Designing a nanobody against a Thauera HdeA/HdeB family protein

Our target was an HdeA/HdeB family protein from Thauera: MKIRPFVCSLALCLGLSAPNAGAEPAQGDEMERARCSGIIDLFVAADPALEKDEQALAAAQDRAYVFLMWAHGYLSGRDGIDFARRPLNQDGITALVGEIYAVCRNDEARLFLDAVKEIR

Here is the starting nanobody, numbered straight along its chain: QGQLVESGGGLVQPGGSLRLSCADAGDISSIIYMAWYRQAPGKERELVARIDIRGRINYADFVKGRFTISRDNAKSTLYLQMNSLKPEDTAMYYCARRDYRRLSKIYWGQGTRVTVSA

A model of the two together, with the target as the first chain:
């Protein structure tokens, strides 16, 4: 007669019961988890025609710049460095924003990192 | 880029209503936002209402629920329904478009005049 009365892994039964004391998620994984919907929201928030609070605008622009530089670096690594094709100036960054809008509008639920792979 | 053409302005008495229209020949798929601005004589142009790429709407504080912005994508037309009009609403009203294909530029219409007087 075999008794299996409480074969419960003590680690699973004890579980990690860490209370969420209102701490925000770690900022370091924002790029990995960012969805196109959030990127579109960020680009709207970074538009000086829409946001009049100078501090909020600057914060949104700083965040947007992180995503743009990552995307530029990824595309340069994929396609080869070519600043005539993708300048690192205002015109080039503006063009990149437009390309990200274009791919992100196709499926706003997908990850930003996946959408950038579709930029030609 | 497509031209913006406003219509629907006119002379109304206080408490009256007007509906402004903005015909937009541009590609709707590239709109980041469209907006209504107004400019009274001697004043700077100011935002009235904005509708963005997600359909989210923002109104200036002075609107106080009296105006409604909307867009009919099938007709490529932006609207501003203005109710409970006051003399201080007297201004030229302009349609504006921001497009992700030309992010350095805001496209403006020529405006339509709204006059609210007894």

All structures and binding changes were computed rather than measured, and reflect how a structure prediction model judged each variant's interface.

Let's begin with the nanobody swaps R54H, R56K and R98G, which were predicted to weaken binding sharply. In the CDR2 loop, R54 had formed salt bridges with the target's D41 and E108 and a hydrogen bond to its S37 backbone, while R56 and R98 only grazed the surface. The model could not place this variant reliably, perhaps because a shorter, mostly neutral histidine could not bridge those acids.

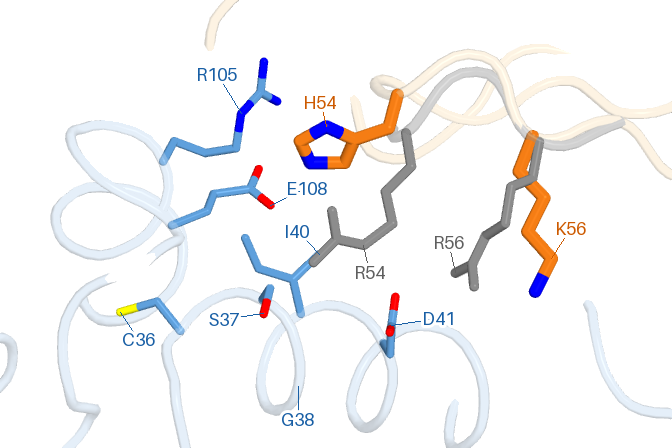
R54H and R56K are overlaid on the earlier pose, with old side chains gray, new ones orange and target residues, including S37, D41 and E108, blue. The close-ups each come from a single predicted structure, whose polar contacts are dashed; the text follows the consensus of the predictions, so the two can differ.

Y100D, in CDR3, scored far below the starting design. The tyrosine had rested against the target's Y101 and A102. Aspartate offered that fairly nonpolar patch a charge in place of a ring, a plausible mismatch, though no dependable pose emerged to show it.

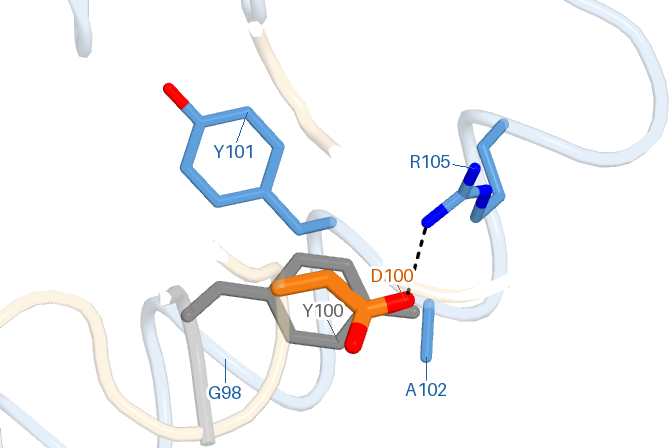
Y100D is shown beside target residues Y101 and A102.

What about Y100F with S104T? Predicted binding was much weaker. Phenylalanine kept the ring that had met the target's Y101, and S104 had only brushed its T94. Those contacts did not explain so large a loss, and the new pose was uncertain.

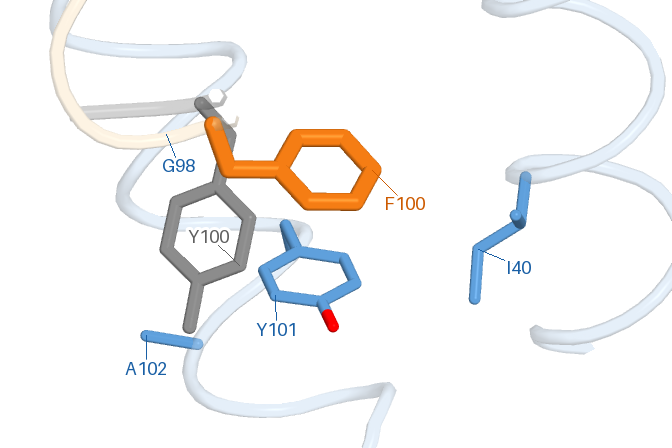
Y100F appears with target residues G98, Y101 and A102.

In CDR1, I32Y with Y33K brought a predicted loss. I32 had leaned on the target's Y101, and Y33 on its A49 and L50. Extra bulk or a new charge may have spoiled that packing, but the model offered no clear placement.

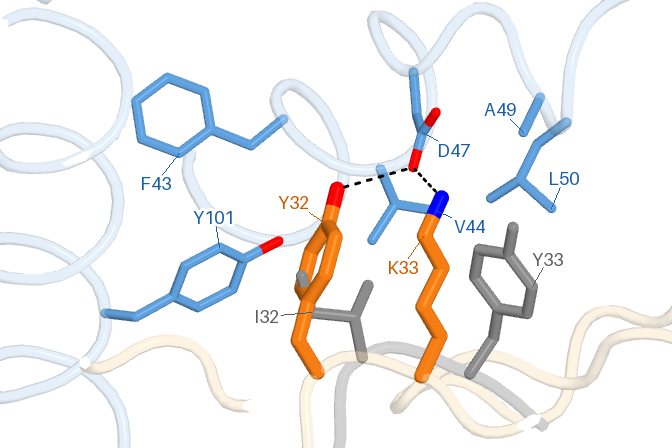
I32Y and Y33K are drawn with target residues A49, L50 and Y101.

Pairing I31R with R54Q was predicted to weaken binding greatly. I31 had scarcely reached the target's R105, whereas R54 had engaged two of its acids. The pose was unresolved, but both losing those salt bridges and adding positive charge near R105 were reasonable suspects.

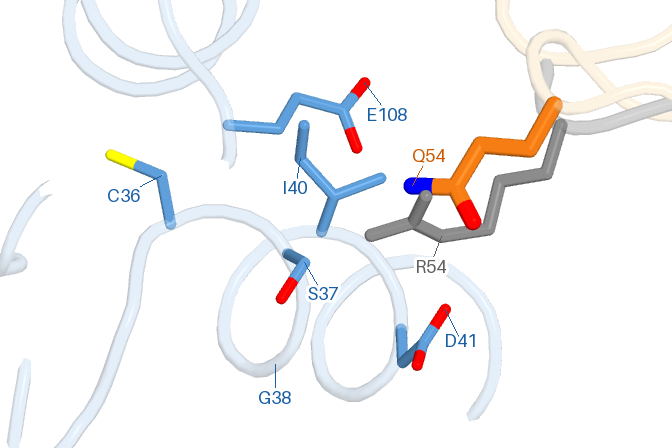
R54Q is overlaid on the earlier pose near target residues S37, D41 and E108.

The variant with I31V, I32V and S104N scored above the start and became the current lead. V31 had no lasting contact, V32 still lay against the target's Y101, and N104 skimmed its T94 as serine had. These contacts did not explain the gain, and all three swaps went forward together.

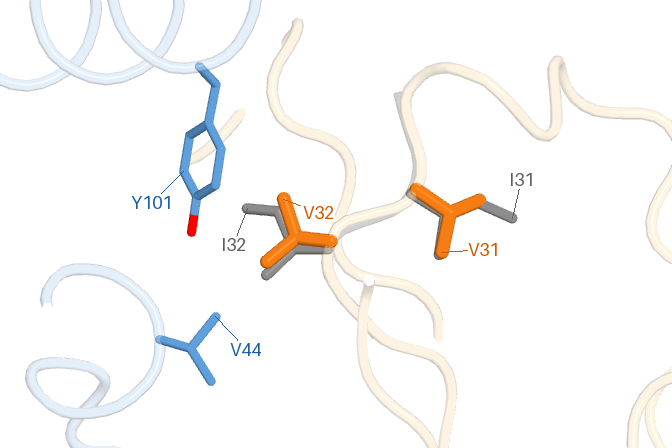
I32V and I31V are shown with target residues V44 and Y101.

Next came Y33F, R56Y and L103F, and a large predicted loss. In the current lead, Y33 hydrogen-bonded to the target's D47, R56 formed a salt bridge with its D41, and L103 nestled against its V97 and Y101. The variant lacked a reliable pose, possibly because it removed both polar groups and enlarged the leucine.

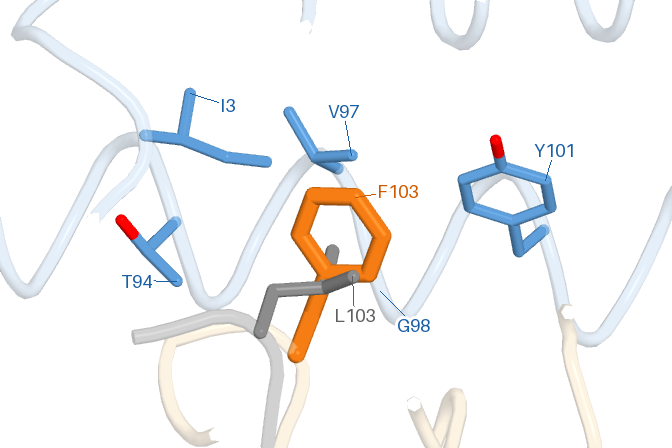
L103F appears among target residues T94, V97 and Y101.

With I53D and R56H, predicted binding was far weaker. I53 had sat against the target's I40, Y101 and R105. No trustworthy complex emerged, but aspartate probably suited that largely greasy site poorly, and histidine was unlikely to keep the salt bridge to target D41.

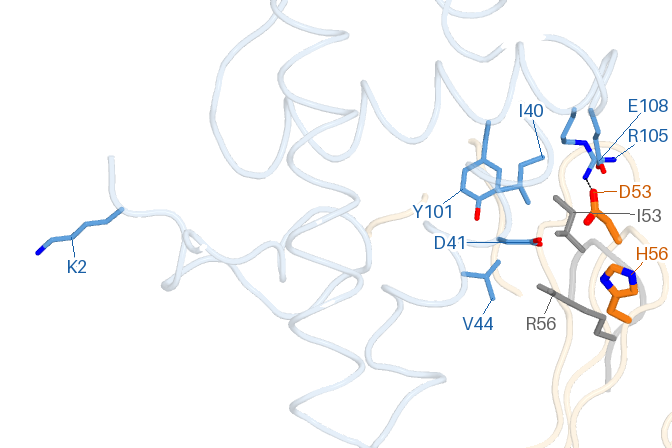
I53D and R56H are drawn with target residues I40, D41, Y101 and R105.

Y100N alone scored far below the current lead. The tyrosine had covered the target's Y101, A102 and R105, and without it the placement became doubtful. This version of the nanobody seemingly relied on that broad contact.

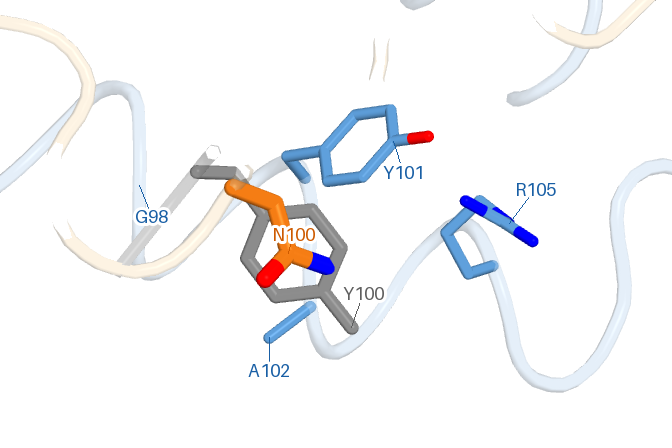
Y100N is shown near target residues Y101, A102 and R105.

S30L, in CDR1, was predicted to weaken binding. The serine had made no consistent contact with the target and the variant had no firm pose, so the contacts gave no explanation.

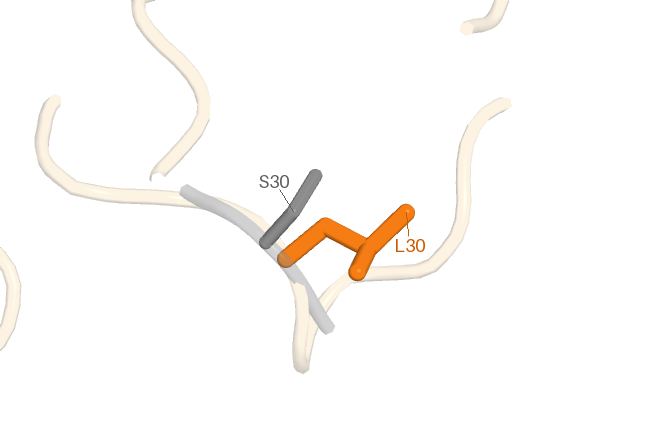
S30L is shown with no target residue close enough to draw.

Now take Y33F, R54L and N104Y, for which predicted binding fell steeply. Phenylalanine lacked the hydroxyl for the target's D47, and leucine lacked the charge for its D41 and E108. N104 had hardly met the target, so those two losses seemed likelier causes, although the new geometry was uncertain.

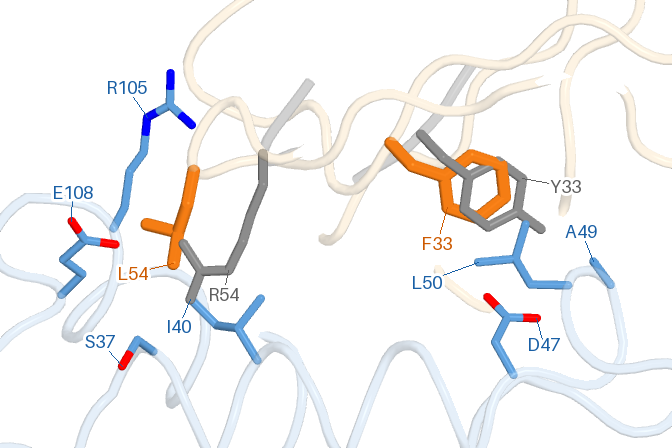
R54L and Y33F appear with target residues S37, D47, L50 and E108.

Y33N, I53D and R56E together gave a large predicted loss. They removed a ring from the target's L50, put a charge by its I40 and reversed the charge facing its D41. Repulsion between acids may have contributed, but the model settled on no convincing arrangement.

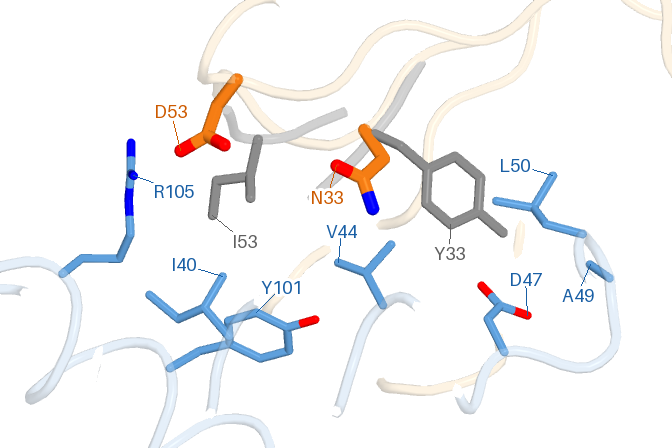
I53D and Y33N are overlaid on the earlier pose near target residues I40, D47, L50 and Y101.

The combination of Y33G, R56H and L103D scored far below the current lead. Glycine left no side chain for the target's D47 and L50, histidine was a poor partner for its D41, and aspartate replaced a hydrophobic contact with its V97. With the pose in doubt, any of these could have mattered.

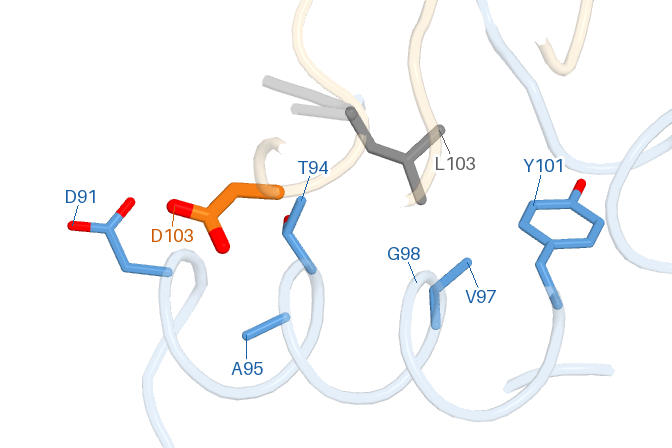
L103D is drawn beside target residues T94, V97 and Y101.

R50F with Y100N was predicted to strengthen binding, and this variant became the current lead. In CDR2, R50 had contacted the target's L50, and phenylalanine reached its V44 as well. N100 retained only the contact with target Y101, while the nanobody's V31 gained a backbone hydrogen bond to target R105. Remember that Y100N alone had scored far lower on the same background, so R50F made the difference. Its ring probably suited the hydrophobic patch well enough to make the tyrosine dispensable.

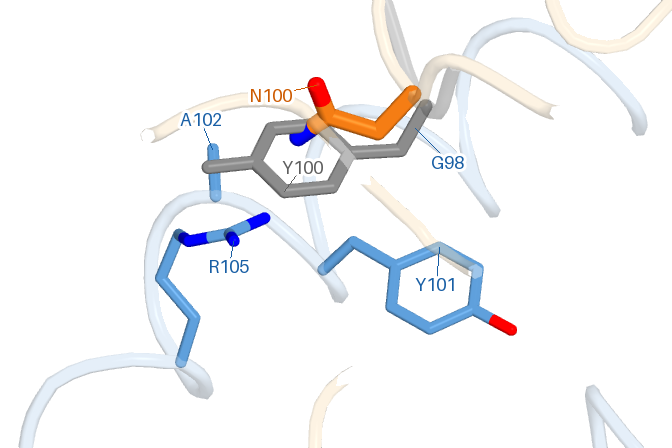
Y100N appears with target residues G98, Y101, A102 and R105.

For S29G with V32D, predicted binding was much weaker. S29 had made a backbone hydrogen bond to the target's R105, and V32 had pressed against its Y101. A looser loop or a charge against that ring might account for the loss, though the variant could not be positioned with confidence.

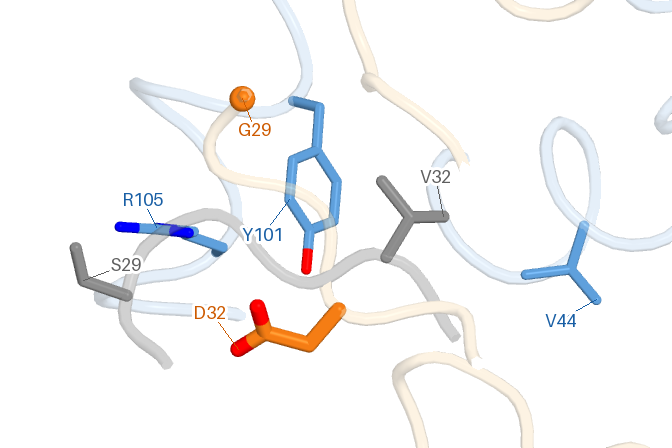
V32D and S29G are shown with target residues V44, Y101 and R105.

The single swap I53L produced a large predicted gain and joined the current lead. Isoleucine had contacted the target's I40 and R105; leucine kept both and reached its Y101 too. Nearby, the nanobody's N100 gained a hydrogen bond to target R105. Leucine is the same size but branches farther from the backbone, which suggested that shape mattered here.

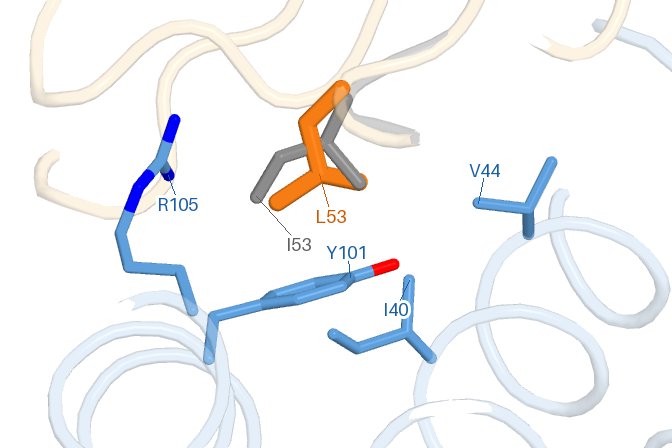
I53L is drawn among target residues I40, Y101 and R105.

L53I with R56K scored far below the current lead. Isoleucine met the same target residues as leucine, and lysine kept the salt bridge to target D41 but lost the packing there. The nanobody's R54 lost its salt bridge to target E108, and N100 its hydrogen bond to target R105. They gained hydrogen bonds to the target backbone at S37 and G98, respectively, which apparently did not compensate.

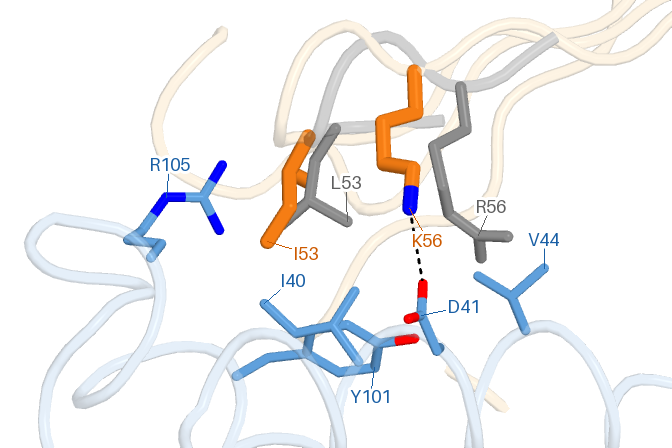
L53I and R56K appear near target residues I40, D41, Y101 and R105.

V32I, F50R and L53I, which restored three starting residues, were predicted to weaken binding severely. V32, F50 and L53 had together covered the target's I40, V44, L50 and Y101. Disturbing that hydrophobic fit was a likely cause, although there was no secure pose to inspect.

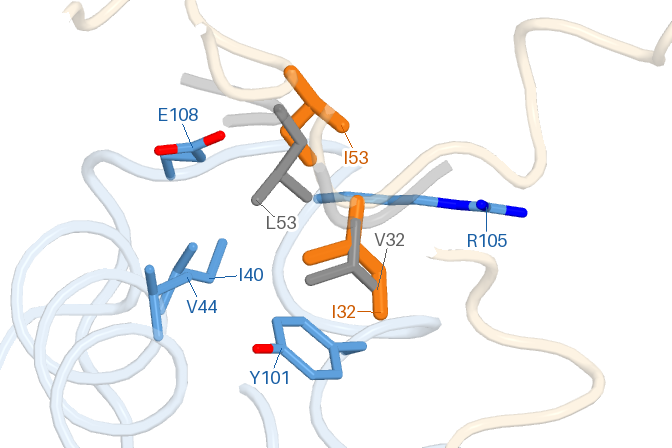
L53I and V32I are shown with target residues I40, V44 and Y101.

Y33H brought a large predicted loss. The tyrosine had hydrogen-bonded to the target's D47 while lying against its L50. Histidine may have been too short to do both, and its placement remained unclear.

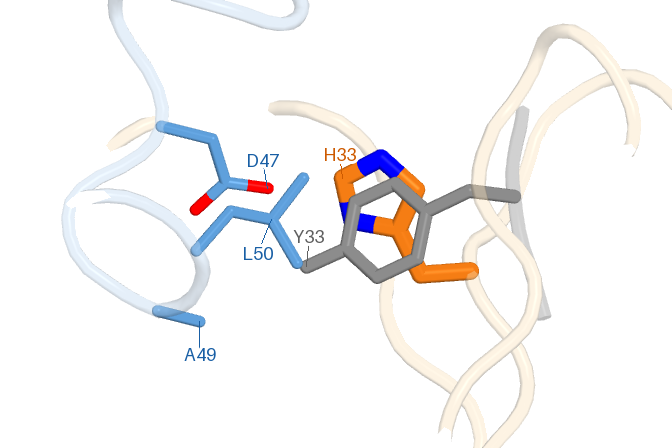
Y33H is drawn beside target residues D47, A49 and L50.

So the best design overall carried I31V, I32V, R50F, I53L, Y100N and S104N. It scored far above the start, with a confidently predicted interface, and this was its sequence: QGQLVESGGGLVQPGGSLRLSCADAGDISSVVYMAWYRQAPGKERELVAFIDLRGRINYADFVKGRFTISRDNAKSTLYLQMNSLKPEDTAMYYCARRDNRRLNKIYWGQGTRVTVSA

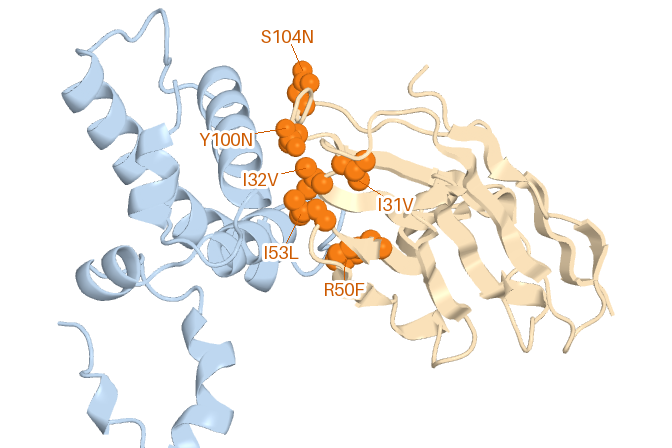
The whole final complex shows the target in pale blue, the nanobody in pale orange and the side chains changed from the start as orange spheres.

What, then, did this target want? The predictions favored well-shaped hydrophobic side chains on the nanobody: phenylalanine at 50 against the target's V44 and L50, and above all leucine at 53 against its I40, Y101 and R105. The nanobody's V32 and L103 completed the packing around target Y101.

Around that core, they favored matched polar partners: arginine at 54 for the target's D41 and E108, arginine at 56 for its D41, and tyrosine at 33 for its D47, which also paired with the nanobody's R98. The target's R105 made backbone hydrogen bonds with nanobody residues 29 and 31 and a further hydrogen bond with N100, though that asparagine scored well only alongside F50.

The predictions disfavored variants that put acids at nanobody positions 32, 53, 100 or 103, or that replaced Y33, R54 or R56. Many of those swaps came in groups, so the warnings apply more firmly to the combinations than to any one residue.